Designing a minibinder against an Aliivibrio 2Fe-2S ferredoxin-type protein

The starting design is a helical minibinder of 88 residues that sits against a helix and a neighbouring loop of its target, a 2Fe-2S ferredoxin-type domain-containing protein from Aliivibrio.

Target sequence: MANLEIDMEKNQFLHEIETKESSNIPYGCRKGVCGQCVVELNDHHNVLKPKTEDEKIILSVIGRNKENHRLACTCESIKSGKIFIDLI

Starting binder sequence: SKGKIIEAVRIYHYLIARITGIPDPEAHRNFMTKNAKKLADESPKKAKRVVKIHGDVAQDPEIRAKVKSPEERAMHKEVLKLYKEIMN

Here is the predicted structure of the unmutated complex.
């Protein structure tokens, strides 16, 4: 699947970004429960808030145990910067 | 109980798939149900937390607004009933 580069502003949710690149993210419920939006996310510059315990639990339910597995719809930036997404 | 937890996950994930447009709601439900059963065997506390996360989302106004057909309303009511029984 495609490797996406997404520019984020400070205090922005990933799901709020509506670019051609971000349209490839497979959102489902957008509430962090269905697992449809799971991606491999490389946050080299610590742009994003870390996983909450709830996100970790949902990720474990769907068998996505890698450090860089994230539910895209729950991701929120703490500063501006670029993140890199590999679609699963 | 573990049985109620599994039934809540089963109904919830068919409903959420239908109302948010996830492809193949039956496959999604079966996948999430199998994995929730595994989680409940490993950690009943985490499995109960999954139900709480589901219940919170089921009460979200955006999700409620998507529940339309009589069948969907019946599933939504049952999910909330099971949530209340499990969280008591």
């Amino acid at each position: 699947m495609a490797n996406l580069e997404i520019d984020m502003e400070k205090n922005q949710f990933l799901h709020e970004i509506e670019t051609k690149e971000s349209s490839n993210i497979p959102y489902g419920c957008r509430k962090g429960v269905c697992g449809q939006c799971v991606v491999e996310l490389n946050d080299h510059h610590n742009v994003l808030k870390p996983k909450t315990e709830d996100e970790k639990i949902i990720l474990s339910v769907i068998g996505r145990n890698k450090e860089n597995h994230r539910l895209a719809c729950t991701c929120e930036s703490i500063k501006s910067g670029k993140i890199f997404i590999d679609l699963i | 109980s573990k049985g109620k937890i599994i039934e809540a996950v089963r109904i919830y994930h068919y409903l959420i798939a239908r109302i948010t447009g996830i492809p193949d709601p039956e496959a999604h439900r079966n996948f999430m149900t199998k994995n929730a059963k595994k989680l409940a065997d490993e950690s009943p506390k985490k499995a109960k937390r999954v139900v709480k996360i589901h219940g919170d989302v089921a009460q979200d106004p955006e999700i409620r607004a998507k529940v339309k057909s009589p069948e969907e309303r019946a599933m939504h009511k049952e999910v909330l009933k099971l949530y209340k029984e499990i969280m008591n």

All structures here are computer models, and the effects on binding are predicted from them rather than measured.

On the target helix, binder residues Phe31, Met32, Asn35, Arg49 and Ile53 cover a hydrophobic patch formed by Ile57, Ile58, Val61 and Ile62, and Arg49 pairs with the target's Asp54. Along the target loop, binder residues Tyr12, Ile16, Thr20, Ile22, His28 and Val57 meet Cys29, Val33 and Cys34. The binder's Asp60, Glu62 and Ile63 gather around Lys31 of the same loop.

Each variant is made from, and compared with, the best design so far, called the parent sequence. All substitutions are in the binder.

1. The first variant changes valine 50 to leucine in helix 3, where the valine only grazes target Ile57 and Val61. Versus the parent sequence, this variant is predicted to be the stronger binder. Leu50 rests against both residues, suggesting that its extra carbon fills a gap beside the hydrophobic patch. Elsewhere, binder His13 gains contact with target Val33, and binder Ile22 with target Gln36. Leu50 is carried forward.

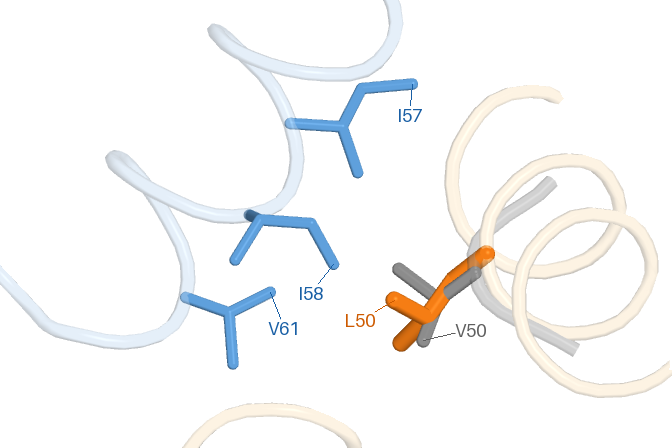
Valine 50 to leucine, with the old side chain in gray, the new one in orange, and target Ile57, Ile58 and Val61 in blue. In every panel, a dashed line is a polar contact in that particular model; a bond that most other predictions lack is treated as absent in the text.

2. Asparagine 35 to valine is combined with leucine 50 to methionine. Asn35, in helix 2, touches target Val61 and hydrogen bonds to its backbone, while Leu50 meets target Ile57 and Val61. The variant is predicted to bind the target far worse. Both new residues touch Val61, but the hydrogen bond disappears, Met50 misses Ile57, and binder Met32 loses Val61. A looser fit along the target helix is the likely cause, though either substitution could be responsible.

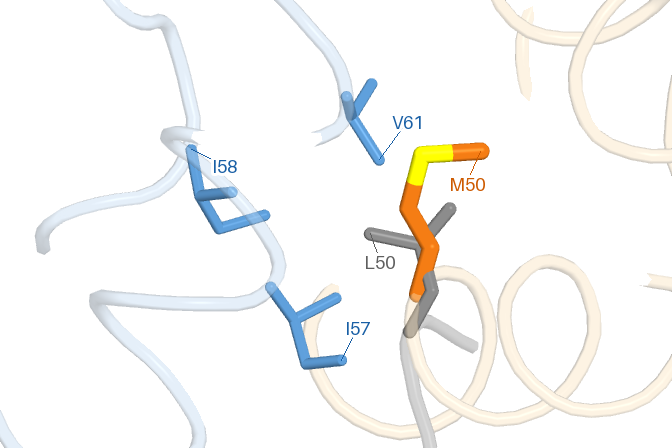
Leucine 50 to methionine, beside target Ile57, Ile58 and Val61.

3. Isoleucine 22 to tyrosine is paired with asparagine 35 to valine. Ile22 lies in a binder loop against target Cys34 and Gln36, and Asn35 bonds to the backbone of target Val61. The computed effect is to reduce binding sharply. Tyr22 keeps only Gln36, Val35 makes no hydrogen bond, and binder Met32 and Leu50 lose part of their hold on the target helix. Val35 is common to this variant and the previous one, so its branched side chain, which is poorly suited to helices, is a suspect.

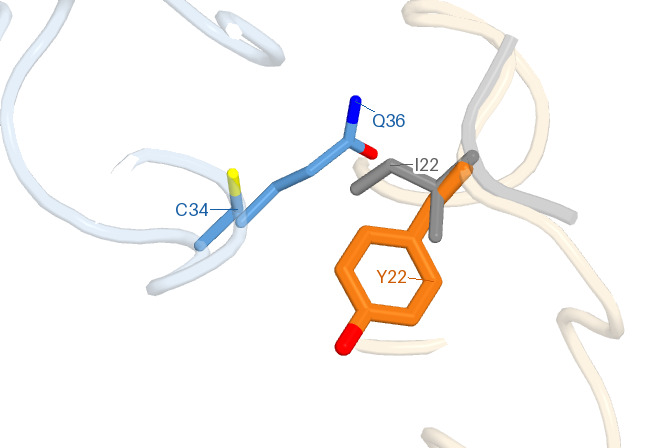
Isoleucine 22 to tyrosine, beside target Cys34 and Gln36.

4. This variant changes proline 23 to lysine and arginine 64 to lysine. Pro23, in a loop, just brushes target Gln36, and Arg64, in helix 4, has no lasting contact with the target. Versus the parent sequence, it is expected to be an equally good binder. Neither lysine settles on the target, which probably explains the result, and neither is kept. The contact between binder His13 and target Val33 vanishes, as in the previous two variants, here at no apparent cost.

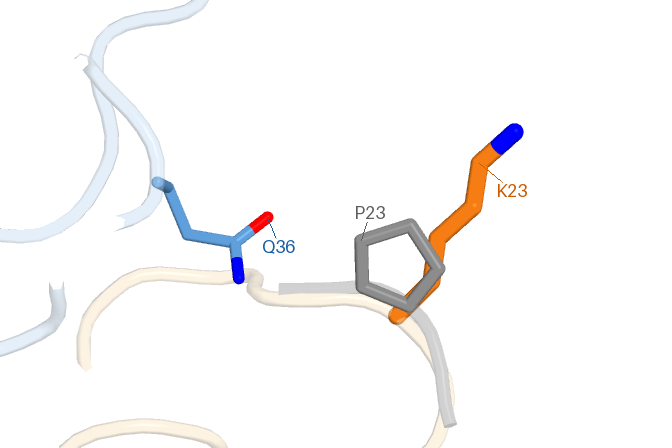
Proline 23 to lysine, near target Gln36.

5. Lysine 4 to leucine accompanies phenylalanine 31 to arginine. Lys4, in helix 1, does not engage the target, whereas Phe31, in helix 2, leans on target Ile62. The variant is predicted to bind about equally well, and the parent sequence stays. Neither new side chain holds a target contact, although binder Lys46 now meets target Ile57. Phe31 may be dispensable because binder Met32 also covers Ile62.

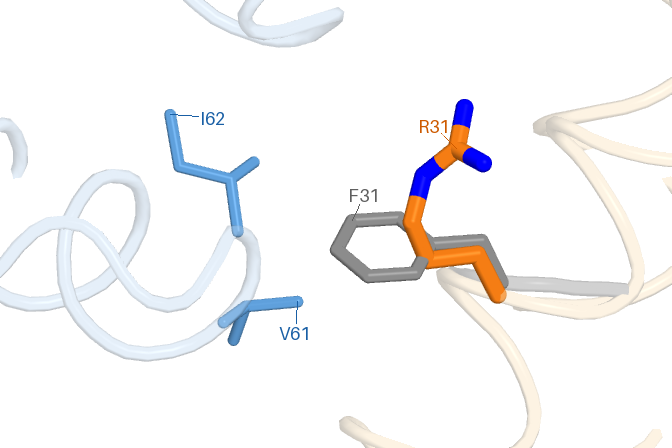
Phenylalanine 31 to arginine, near target Val61 and Ile62.

6. Lysine 46 to arginine alters a helix 3 residue that only skims target Ile57. In the model, the substitution leaves binding about as it was. Arg46 lies against Ile57 and forms a salt bridge with target Glu53, but it is not retained. An added salt bridge need not help, perhaps because the attraction scarcely repays the cost of taking both charges away from water.

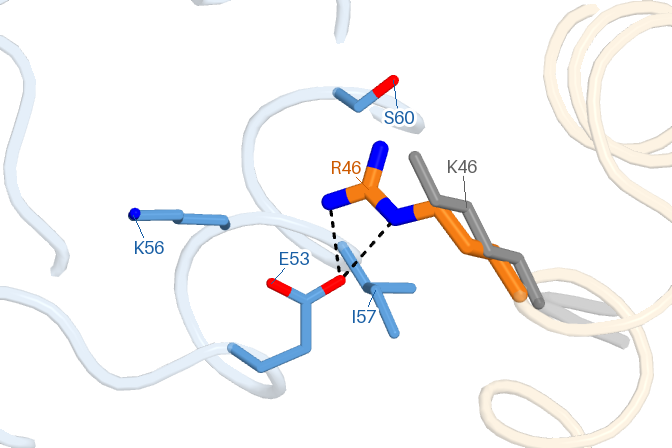
Lysine 46 to arginine, with target Glu53, Lys56, Ile57 and Ser60.

7. Valine 57 to phenylalanine changes a helix 3 residue seated against target Lys31 and Val33. Compared with the parent sequence, this variant is predicted to be the weaker binder. Phe57 keeps both contacts and also reaches target Cys29, but binder His54 loses its packing against Val33, as does binder Glu62 against Lys31. The ring probably makes room for itself at its neighbours' expense.

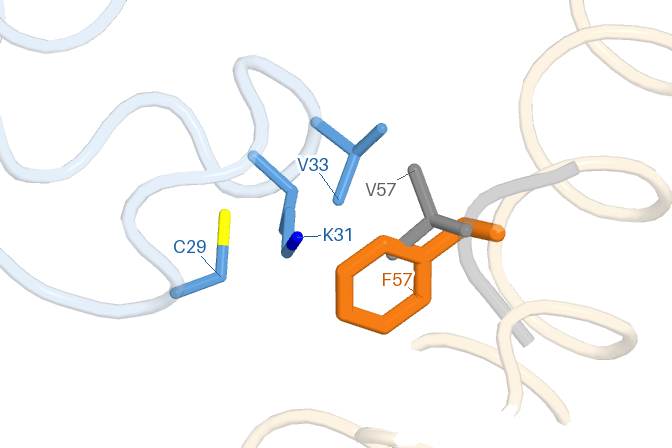
Valine 57 to phenylalanine, with target Cys29, Lys31 and Val33.

8. Asparagine 35 to tyrosine is tried together with valine 57 to phenylalanine. The old residues contact target Val61 and the target's Lys31 and Val33, respectively. The variant is computed to bind far worse. Tyr35 spreads over target Val61, Ile62 and Gly63, with a hydrogen bond between its own backbone and that of Val61. However, binder Ile16 loses target Cys29, and binder Asp60 and Glu62 no longer pack against Lys31. The drop exceeds that for Phe57 alone, suggesting that Tyr35 further disturbs the fit at the target loop.

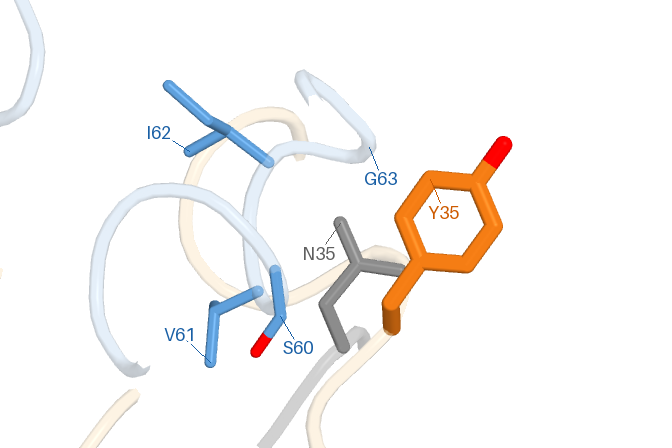
Asparagine 35 to tyrosine, with target Ser60, Val61, Ile62 and Gly63.

9. Phenylalanine 31 to valine shortens a side chain that rests on target Ile62. The predicted effect is to leave binding essentially unchanged. Val31 has no stable target contact, binder Lys46 gains target Ile57, and binder His13 and His54 lose target Val33. Together with variant 5, this suggests that the ring at position 31 contributes little. The parent sequence is retained.

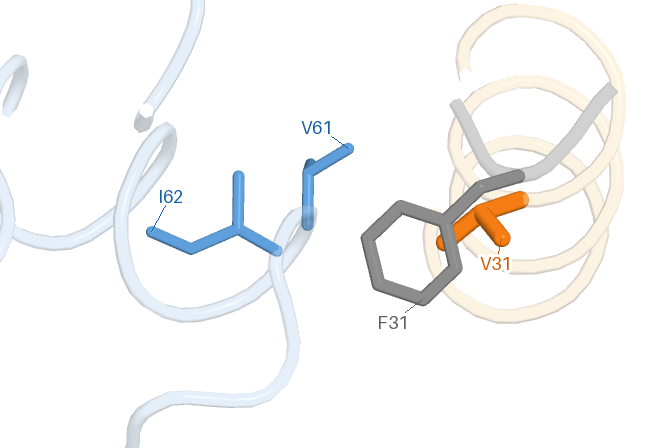
Phenylalanine 31 to valine, near target Val61 and Ile62.

10. Asparagine 35 to methionine is combined with arginine 49 to tyrosine. Asn35 hydrogen bonds to target Val61, while Arg49, in helix 3, forms a salt bridge with target Asp54 and lies along target Ile57. Versus the parent sequence, the variant is modelled as an equally good binder, and it is not adopted. Met35 touches Val61 without the hydrogen bond, and Tyr49 hydrogen bonds to Asp54 while packing against it and Ile57. Neither original polar interaction therefore seems indispensable, although one substitution could be offsetting the other.

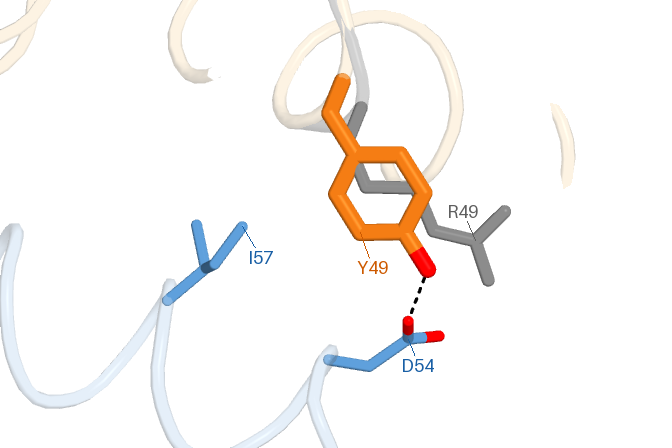
Arginine 49 to tyrosine, beside target Asp54 and Ile57.

11. This variant changes isoleucine 16 to methionine and isoleucine 22 to tyrosine. Ile16, in helix 1, contacts target Cys29, and Ile22 contacts target Cys34 and Gln36. It is predicted to bind the target worse. Tyr22 keeps both partners this time, but Met16 only brushes Cys29 and target Val33, and binder His13 and His54 lose Val33. Looser packing on the target loop is a plausible reason, though the two substitutions cannot be separated.

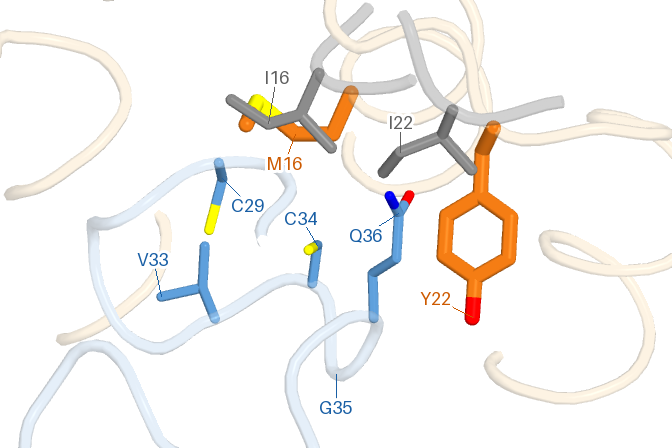
Isoleucine 16 to methionine and isoleucine 22 to tyrosine, with target Cys29, Val33, Cys34 and Gln36.

12. Leucine 50 to lysine replaces the side chain lying against target Ile57 and Val61. The computed effect is a large reduction in binding. The variant cannot be placed reliably on the target, so its contacts are unknown. A likely explanation is that lysine would have to bury its charge against a hydrophobic surface, consistent with the earlier gain from leucine here.

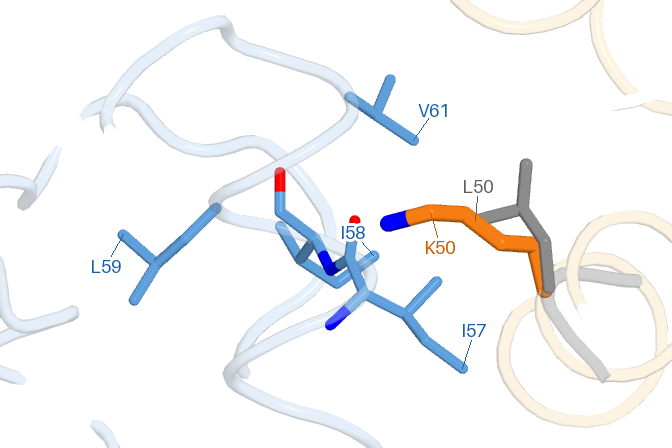
Leucine 50 to lysine, laid onto the pose of the parent sequence, with target Ile57, Ile58, Leu59 and Val61.

13. Threonine 20 to serine is paired with histidine 54 to phenylalanine. Thr20, in helix 1, touches target Cys29, and His54, in helix 3, touches target Val33. Against the parent sequence, this variant is predicted to be the stronger binder. Ser20 still meets Cys29, Phe54 only grazes Val33, and binder Ile53 gains target Ile57. These contacts do not clearly explain the gain or assign it to either substitution. Both are carried forward.

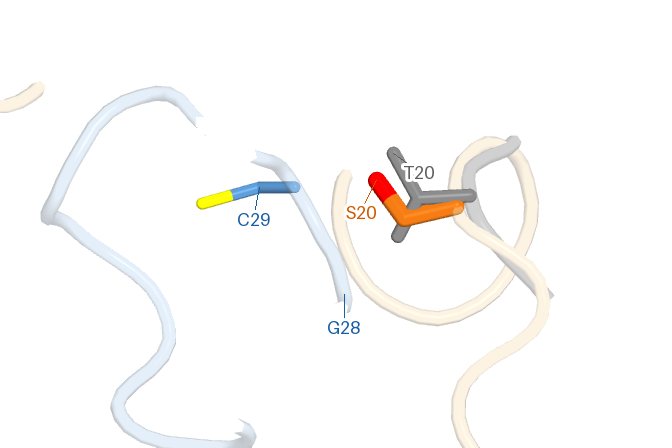
Threonine 20 to serine, beside target Gly28 and Cys29.

14. Arginine 64 to lysine is now made alone, at a position with no persistent target contact. The variant is expected to bind about as well as the parent sequence. Lys64 likewise stays out of the interface and preserves the positive charge, so the target probably sees little difference. Arg64 remains.

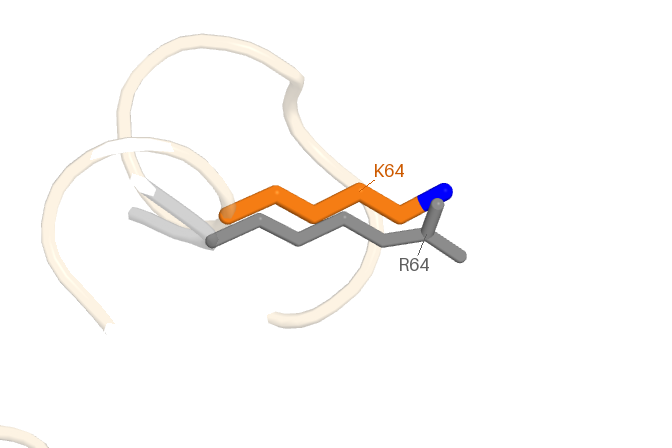
Arginine 64 to lysine, with no target residue close enough to be drawn.

15. Tyrosine 12 to phenylalanine accompanies alanine 74 to glutamate. Tyr12, in helix 1, rests on target Val33, while Ala74, in helix 5, does not engage the target. The predicted effect is to boost binding. Phe12 keeps the Val33 contact and Glu74 finds no partner on the target, so the contacts leave the gain unexplained. Removing the hydroxyl may suit the nonpolar valine, or the glutamate may act indirectly. Both substitutions join the parent sequence.

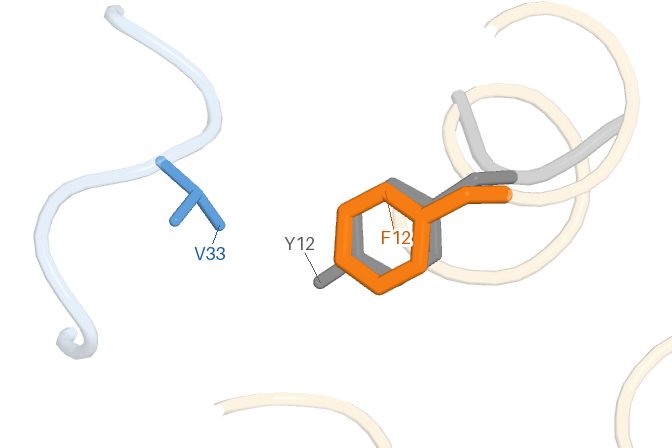
Tyrosine 12 to phenylalanine, beside target Val33.

16. Isoleucine 22 to lysine is combined with glutamate 62 to glutamine. Ile22 sits against target Cys34, and Glu62, in helix 4, packs against target Lys31 and forms a salt bridge with it. Versus the parent sequence, the variant is computed to be the weaker binder. Lys22 only skims Cys34 and target Gln36, while Gln62 stays on Lys31 with a hydrogen bond in place of the salt bridge. Lost hydrophobic packing, lost charge pairing or both could account for the decline.

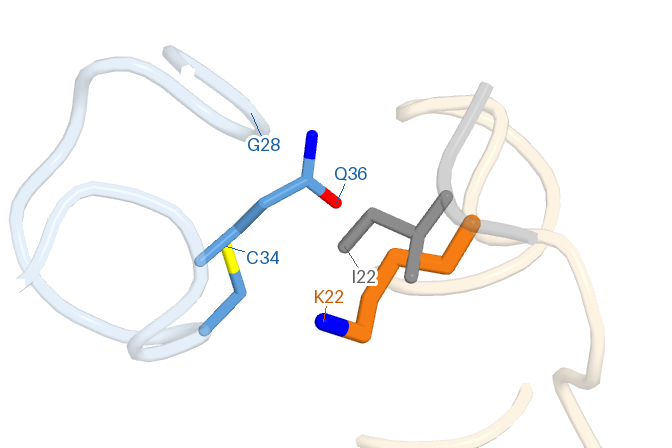
Isoleucine 22 to lysine, with target Gly28, Cys34 and Gln36.

17. Phenylalanine 12 to methionine replaces the ring that rests on target Val33. The variant is predicted to bind the target worse. Met12 makes no lasting target contact, and binder Ile53 loses target Ile57. New contacts from binder Lys46 to Ile57 and binder Phe54 to Val33 apparently do not compensate. Since tyrosine and phenylalanine both reach Val33, a rigid ring probably holds this position better than a flexible chain.

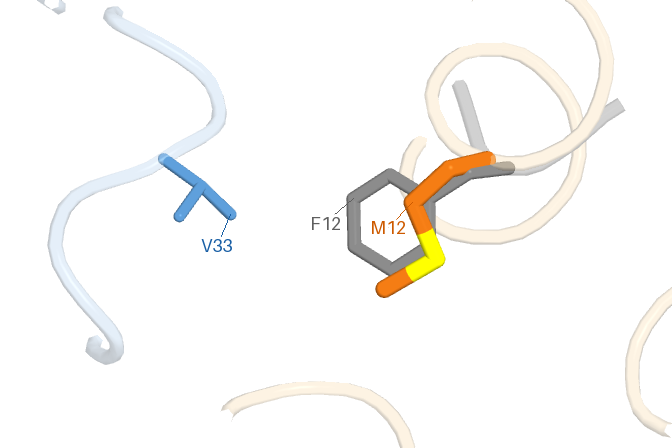
Phenylalanine 12 to methionine, near target Val33.

The best design overall is variant 15, which differs from the start by Phe12, Ser20, Leu50, Phe54 and Glu74. It is predicted to bind far better than the starting design, and its interface is modelled with confidence.

Final binder sequence: SKGKIIEAVRIFHYLIARISGIPDPEAHRNFMTKNAKKLADESPKKAKRLVKIFGDVAQDPEIRAKVKSPEEREMHKEVLKLYKEIMN

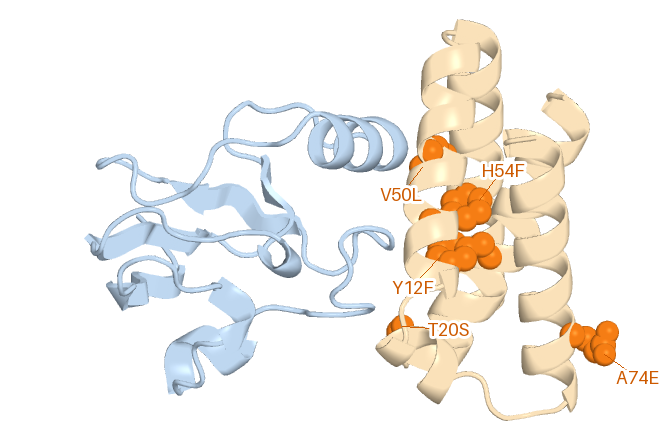
The final complex, with the target in pale blue, the binder in pale orange, and the side chains that differ from the start as orange spheres.

On the target helix, the predictions favor close hydrophobic packing. The clearest case is binder position 50, where leucine covers target Ile57 and Val61 and is preferred to the shorter valine and, by a wide margin, to lysine. Binder Met32, Asn35, Arg49 and Ile53 complete this side of the interface. Methionine 35 and tyrosine 49 are tolerated together, whereas valine or tyrosine at 35 appears only in double substitutions with much weaker predicted binding.

On the target loop, the predictions favor an aromatic ring at binder position 12 against target Val33, and a compact valine over a bulky phenylalanine at 57. They also support keeping isoleucines at 16 and 22 against the target cysteines, and the acidic residues at 60 and 62 beside target Lys31, although 16, 22 and 62 change only in paired substitutions and 60 is never varied. Ser20 with Phe54, and Phe12 with Glu74, are favored as pairs.

The substitutions tried at binder positions 4, 23, 31, 46 and 64 make little predicted difference. The changes to avoid are those that put a charge into the hydrophobic patch at position 50, loosen the packing on the target loop, or add bulk that gains contacts for one side chain while costing others theirs.